A binder for this site on CD-NTase-associated protein 12/Pycsar effector protein TIR domain-containing protein had to cover exposed hydrophobic side chains while accommodating the polar and acidic groups around them. Burying nonpolar surface is generally favorable, but polar groups that lose their water need new partners.

Target sequence: MSIEFLETDFDKVSYLANVLTARATGMASDSSEYEALRKDLLSNPAIAPHLPSLVRQHRNLDSFWGFIQPKFPTYAERRTYLSEQFTHLLDALEFGTSIQSASAAPIPSTTAPHLSNPAPQQTPATRNKRKVFVVHGRDNEAKQEVSRFIESLGLEAIILHEQASSGMTIIEKIEHYSNDADFALVLYTACDKGRGAYETKVPARDRARQNVVFEHGYLMAKLGRENVCSLVKGKIETPNDISGVVYVPLDDFGAWKNEVARELKACGYSIGSIL

Starting minibinder, with 66 residues and three helices: MSGPEIMLEAFEFSVRRAGASKADALEQFLTFKRIYPPTQDSRRVMAAMLVLLRQAELRDEAEARQ

Here is the predicted structure of the unmutated complex.
């Protein structure tokens, strides 16, 4: 049972909120998990008084669906509502703050709008922009073609995946080189096919794509999405909804080379003759 | 969008579209936990990832019955 690995009250409440969100937004969810977790949390006197009332009101996910679907017509509204319902309890559990009734409380004012200061780094260390990560699946021809192009620009290609032999995962290799490269190329090729969770009639194929997608997310989180360029060889489903990522076809005529060079120059790389 | 949230989007695609097995999804989840210390943002992302891990498990169980 998946709920057996929920170790803390925070983890249990977080999981509950996400199961409800999954049901509210048309994703797979397990009503037996909801029902078991609901029973456990409502039996906990430290938690039960602070759970959103909807948890008491809805004994199963179908009852909850009957409530949330007509109340909020969009998935975005349902996500916002559920987030607001659980935020107070989750914050209290995360920070270890006892949940107290405010006795005519003074305003808990975060006085100014707390825009997270998104630029606390005053000076990223001066980086020598000569190295480029190249993440690929199983298509060695595409990898070699892209690597040769990067090296023709006077840059060093750090190949990730083909050298994930003994001892280090791809993410561990990226961590090792993280200060040495400020740009990444992520290659999606036909050899990297997979299938969706609910597409039961599509045969399972090569799972390398699921690794490339996760490494793509890691690189975007680490480098910034503007410093990651994705190349697609063939007709492949790609993560279209990852925040503003542009997918460049790895075409036979080499138009991708001009686009990659443009992206490298925009990132601050000194590019040789092809510009 | 925060780093943890970007990784959640990638993890969701990995599980739902790219066919990550339960074992693959678990390895990706454990990698996330190693990279991101438990903060309010990362713990909320971890909870969402656990639901996706369950989806991978349910798919694997359905495939094993074929």

All structures and binding outcomes here were computed predictions, not experimental measurements. Each variant carried mutations in the template, the best binder so far, and only an improvement replaced it.

## Variant 1: Ser14 and Arg59

Mutating Ser14 to Leu and Arg59 to Leu made the modelled interaction much weaker. Ser14, in helix 1, had hydrogen-bonded to the side chain and backbone of target Gln210, whereas Arg59, in helix 3, had no stable partner. The variant could not be placed reliably, plausibly because a leucine side chain cannot form those bonds.

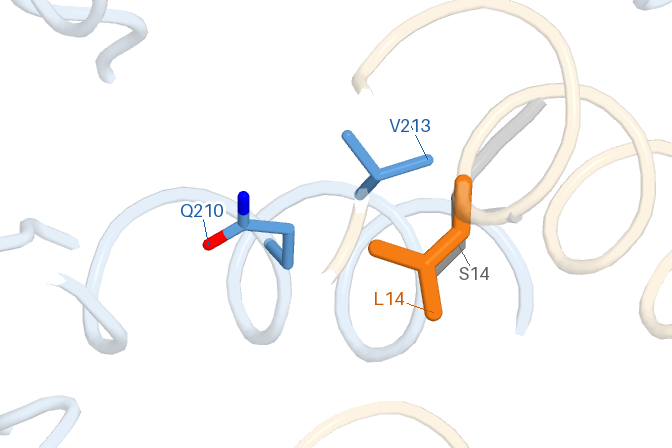
Ser14 to Leu near target Gln210 and Val213, with the old side chain gray, the new one orange and target residues blue. Each close-up shows one of several predicted models, with close polar atoms joined by dashes; the text goes by what most predictions agree on, which may be fewer bonds.

## Variant 2: Tyr36 and Gln40

With Tyr36 to Lys and Gln40 to Lys, the modelled interface deteriorated sharply. Loop position 36 lost its faint contact with target Ala221. In helix 3, Lys40 still touched target Glu94, but lacked the earlier backbone hydrogen bond to it and the packing against target Phe95. No salt bridge formed despite the opposite charges.

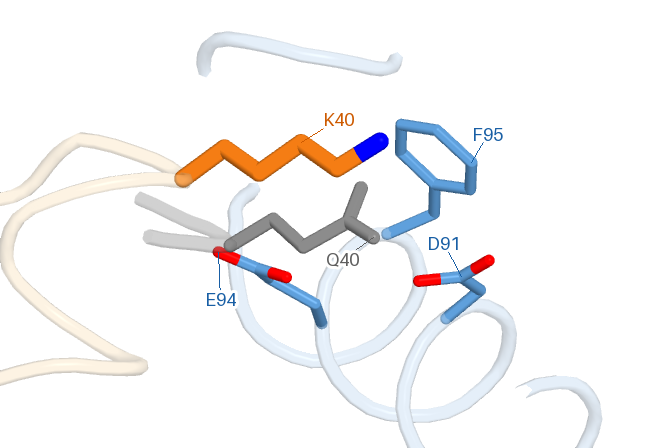
Gln40 to Lys near target Asp91, Glu94 and Phe95.

## Variant 3: Ile6 and Gln55

Ile6 to Lys with Gln55 to Leu was predicted to be very harmful. Ile6, in helix 1, had rested against target Gly217 and Met220, and Gln55, in helix 3, against target Ala28. No dependable binding arrangement emerged. Placing a charge on a nonpolar patch was a likely cause, though neither mutation was tested alone.

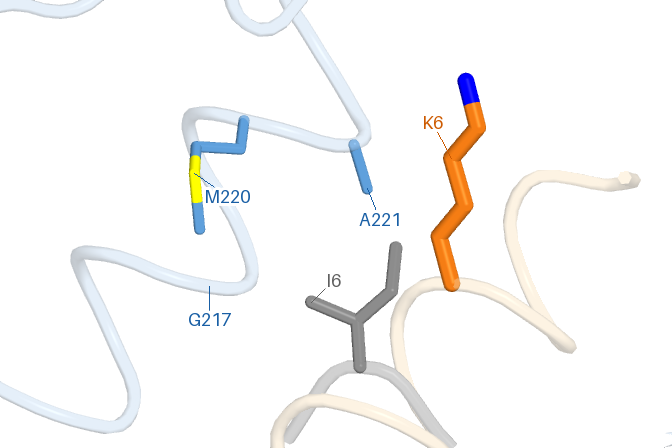
Ile6 to Lys near target Gly217, Met220 and Ala221.

## Variant 4: Phe13 and Glu63

Changing Phe13 to Gln and Glu63 to Asp was expected to hurt substantially. Phe13, in helix 1, had covered target Val213, Glu237, Thr238 and Pro239, while glutamine reached only Pro239 and Asn240. Position 63 made no lasting contact either way, which pointed to the missing aromatic ring.

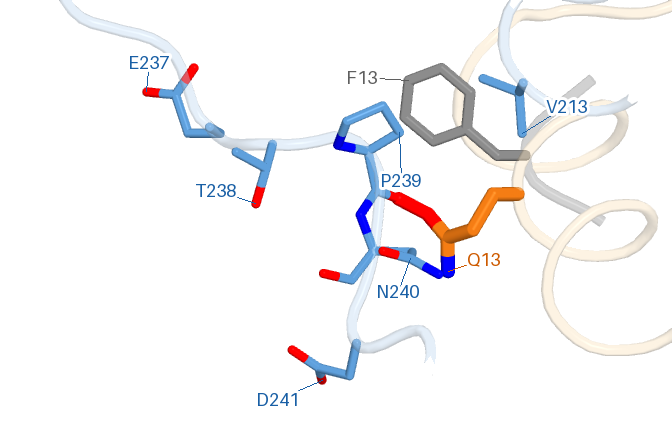
Phe13 to Gln near target Val213, Pro239 and Asn240.

## Variant 5: Gln28 and Arg43

The modelled interaction became far weaker after Gln28 to Ile and Arg43 to Leu. Gln28, in helix 2, had hydrogen-bonded to target Gln210. Arg43, in helix 3, had hydrogen-bonded to target Thr8 and formed a salt bridge with target Asp11. Hydrophobic side chains could supply none of these bonds, and the binder's placement became uncertain.

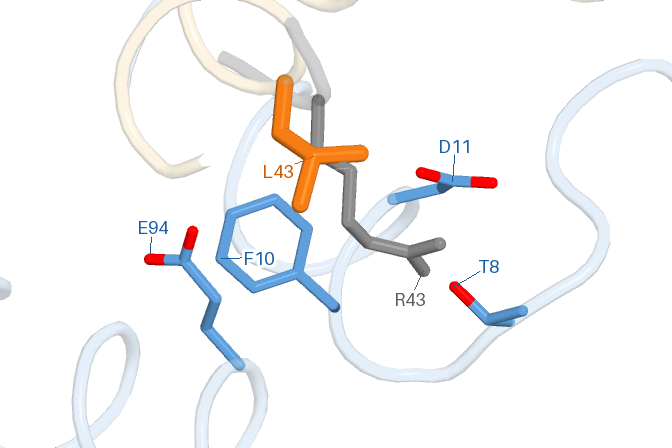
Arg43 to Leu near target Thr8, Phe10 and Asp11.

## Variant 6: Pro38 and Gln40

Pro38 to Gly and Gln40 to Met were together predicted to do considerable harm, leaving no trustworthy complex. Pro38 had no regular target contact, but glycine may have loosened the loop leading to position 40, where glutamine had met target Glu94 and Phe95.

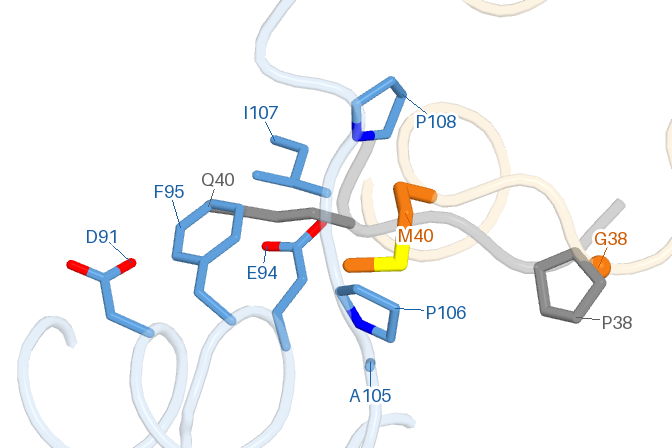
Pro38 to Gly and Gln40 to Met near target Asp91, Glu94 and Phe95.

## Variant 7: Glu9 and Phe13

Glu9 to His with Phe13 to Tyr was predicted to be harmless but no better, so the template stayed. His9, in helix 1, preserved the contact with target Ile242. Tyr13 kept the ring's packing and added a hydrogen bond to the backbone of target Glu237, perhaps offset by binder Arg17 losing its packing there.

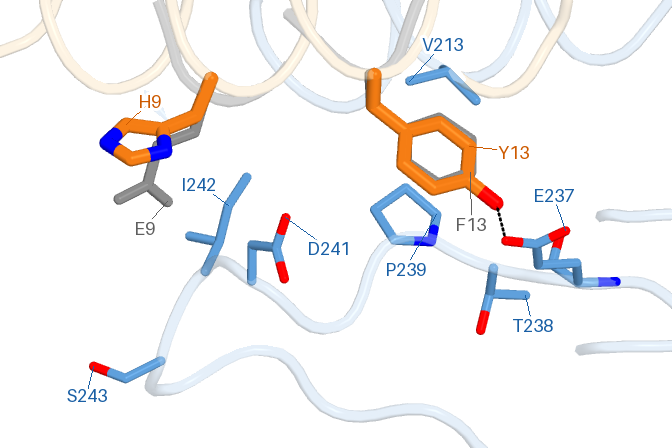
Glu9 to His and Phe13 to Tyr near target Glu237, Pro239 and Ile242.

## Variant 8: Glu9 and Arg34

After Glu9 to Gln and Arg34 to Leu, the modelled interface deteriorated. Position 34, in helix 2, lost its salt bridge to target Glu175. The binder also shifted, moving position 9 from target Ile242 to Ala221, so either mutation could have been responsible.

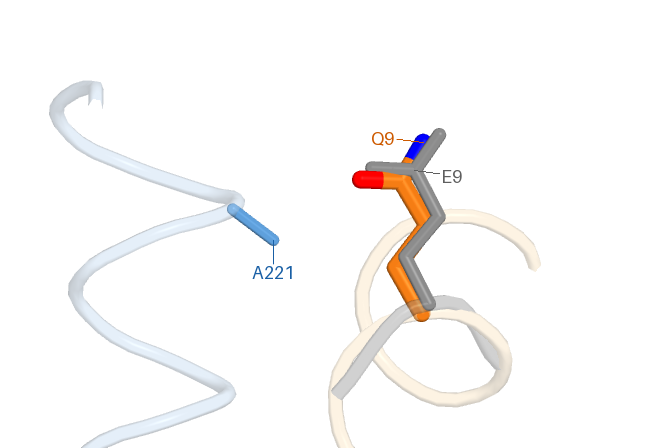
Glu9 to Gln near target Ala221, with the old binder superimposed on the new pose.

## Variant 9: Arg16 and Arg43

Arg16 to Lys plus Arg43 to Phe greatly weakened the modelled interaction. Lys16, in helix 1, only grazed target Met27, where arginine had packed. Phe43 kept contact with target Phe10 but could not bond to Thr8 or Asp11. The binder moved, and its Asp24 lost a hydrogen bond to target Gln210.

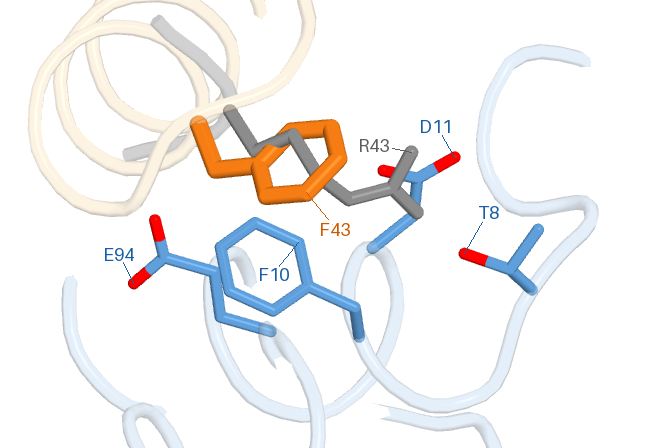
Arg43 to Phe near target Phe10, Asp11 and Glu94.

## Variant 10: Phe13 and Ala48

Phe13 to Tyr and Ala48 to Gly left predicted binding about the same and were not kept. Tyr13 hydrogen-bonded to the backbone of target Glu237 and Thr238, while position 48, in helix 3, still just brushed target Asn18. The added bonds may merely have replaced bonds to water.

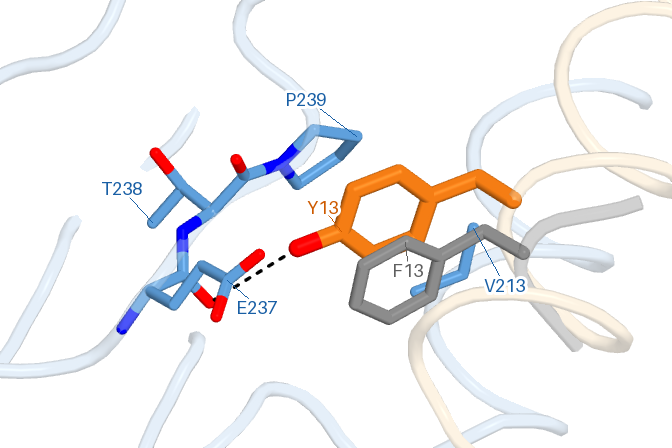
Phe13 to Tyr near target Val213, Glu237 and Thr238.

## Variant 11: Arg16 and Arg34

Combining Arg16 to Tyr with Arg34 to Leu was expected to hurt badly. Tyr16 still lay against target Met27, but Leu34 again gave up the salt bridge to target Glu175. This repetition suggested that the charge pair mattered, without isolating it.

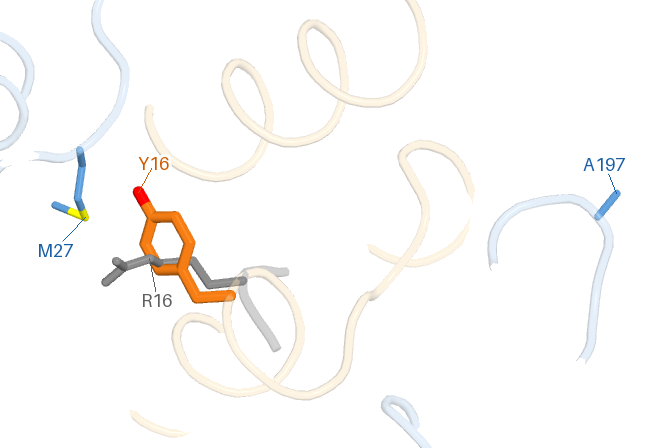
Arg16 to Tyr near target Met27 and Ala197.

## Variant 12: Phe13 and Lys33

With Phe13 to Trp and Lys33 to Arg, the modelled interaction got stronger, and this variant became the template. The larger ring retained phenylalanine's contacts and extended to target Arg207 and Ala208. Arg33, in helix 2, reached target Phe5, whereas lysine had no consistent partner. Either added contact could have contributed.

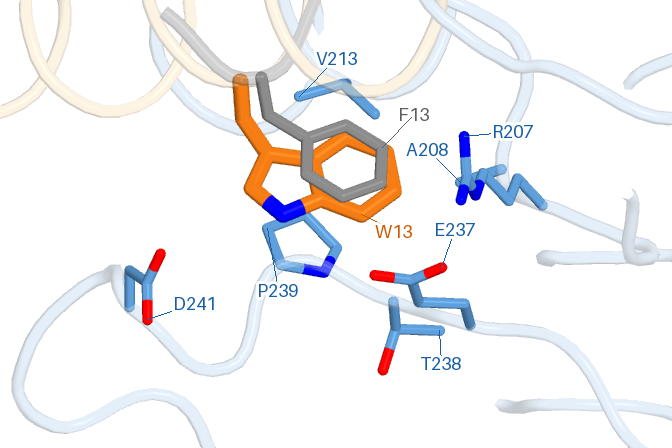
Phe13 to Trp near target Arg207, Ala208, Val213 and Pro239.

## Variant 13: Glu9 and Phe11

Glu9 to Asp with Phe11 to Val was predicted to be harmful. Asp9 scarcely reached target Ile242 and lost the hydrogen bond that Glu9 made in this template to the backbone of target Ser243. Val11 still met target Phe214. Shortening either helix 1 side chain may have loosened the fit.

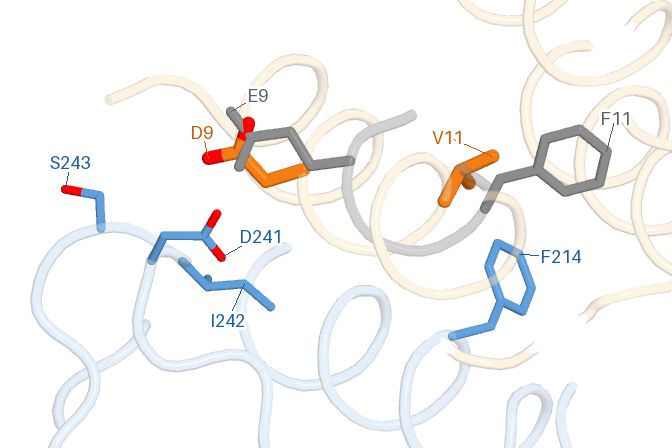
Glu9 to Asp and Phe11 to Val near target Phe214, Ile242 and Ser243.

## Variant 14: Gln40 and Arg43

Gln40 to Glu and Arg43 to Leu weakened the modelled interaction. Position 40 let go of target Glu94, and position 43 of target Phe10 and Asp11. Adding a negative charge while removing a positive one probably suited this acidic surface poorly.

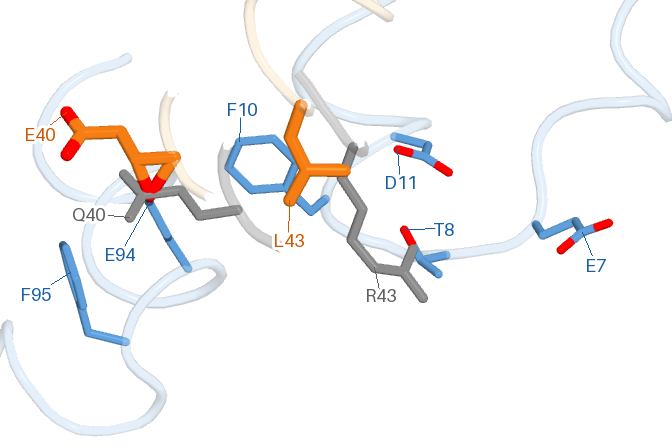
Gln40 to Glu and Arg43 to Leu near target Phe10, Asp11 and Glu94.

## Variant 15: Lys22 and Pro38

After Lys22 to Tyr and Pro38 to Ala, the modelled interface improved, and both mutations entered the template. Lys22, in helix 2, had touched target Met1; tyrosine instead hydrogen-bonded to target Asn18 and lay against Thr21 and Arg79. Ala38 gained contact with target Phe5. The binder shifted, bringing its Leu26 onto target Asn18, Thr21 and Met27, so the benefit may have come from this broader repacking.

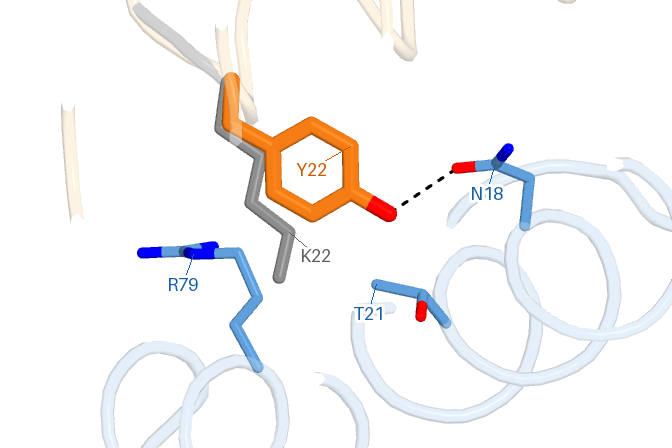
Lys22 to Tyr near target Asn18, Thr21 and Arg79, with the old binder superimposed on the new pose.

## Variant 16: Gln28 and Ala47

Gln28 to Val with Ala47 to Tyr was expected to hurt severely. Val28 stayed against target Phe214 but lost the hydrogen bond to Gln210. In helix 3, where alanine had grazed target Asp11, tyrosine packed against it and Phe10. The binder shifted, possibly because of the added bulk or the missing bond.

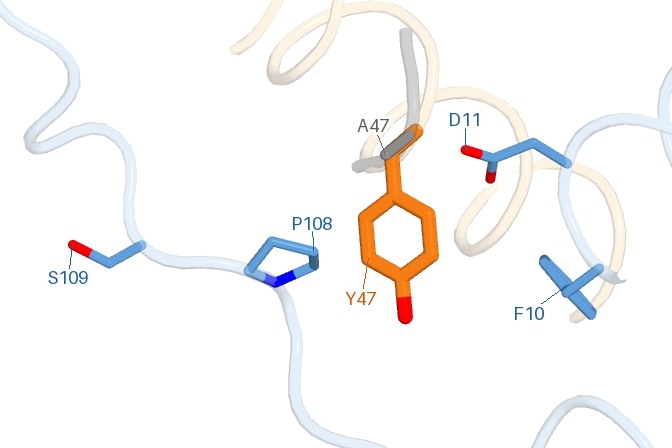
Ala47 to Tyr near target Phe10 and Asp11.

## What the predictions favored

Variant 15 was the best design, combining Trp13, Tyr22, Arg33 and Ala38. It was predicted to be far better than the start, with a confidently modelled interface.

Final sequence: MSGPEIMLEAFEWSVRRAGASYADALEQFLTFRRIYPATQDSRRVMAAMLVLLRQAELRDEAEARQ

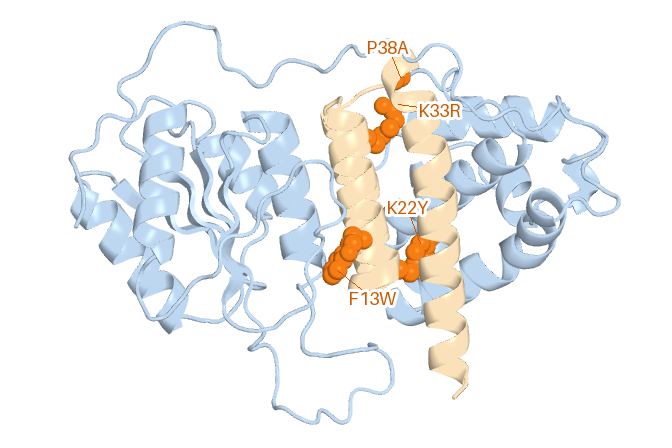
The final complex, with the target pale blue, the binder pale orange and side chains that differ from the start as orange spheres.

The predictions favored hydrophobic side chains at binder positions 6, 7, 10 and 11, facing the target helix from Val213 to Ala221. Position 13 suited an aromatic ring, with tryptophan reaching furthest. Binder Ser14, Asp24 and Gln28 supplied hydrogen bonds to target Gln210, while binder Tyr22 and Leu26 covered the patch around target Asn18 and Thr21. Arginines at binder positions 33, 34, 43 and 54 paired with target Glu33, Glu175, Glu7 and Asp91, respectively.

Because mutations came in pairs, individual preferences remained inferences. The predictions argued against a charge at position 6, shorter side chains at 9 and 11, losing the ring at 13, replacing Gln40, and hydrophobic substitutes for the polar or charged residues at 14, 28, 34 and 43.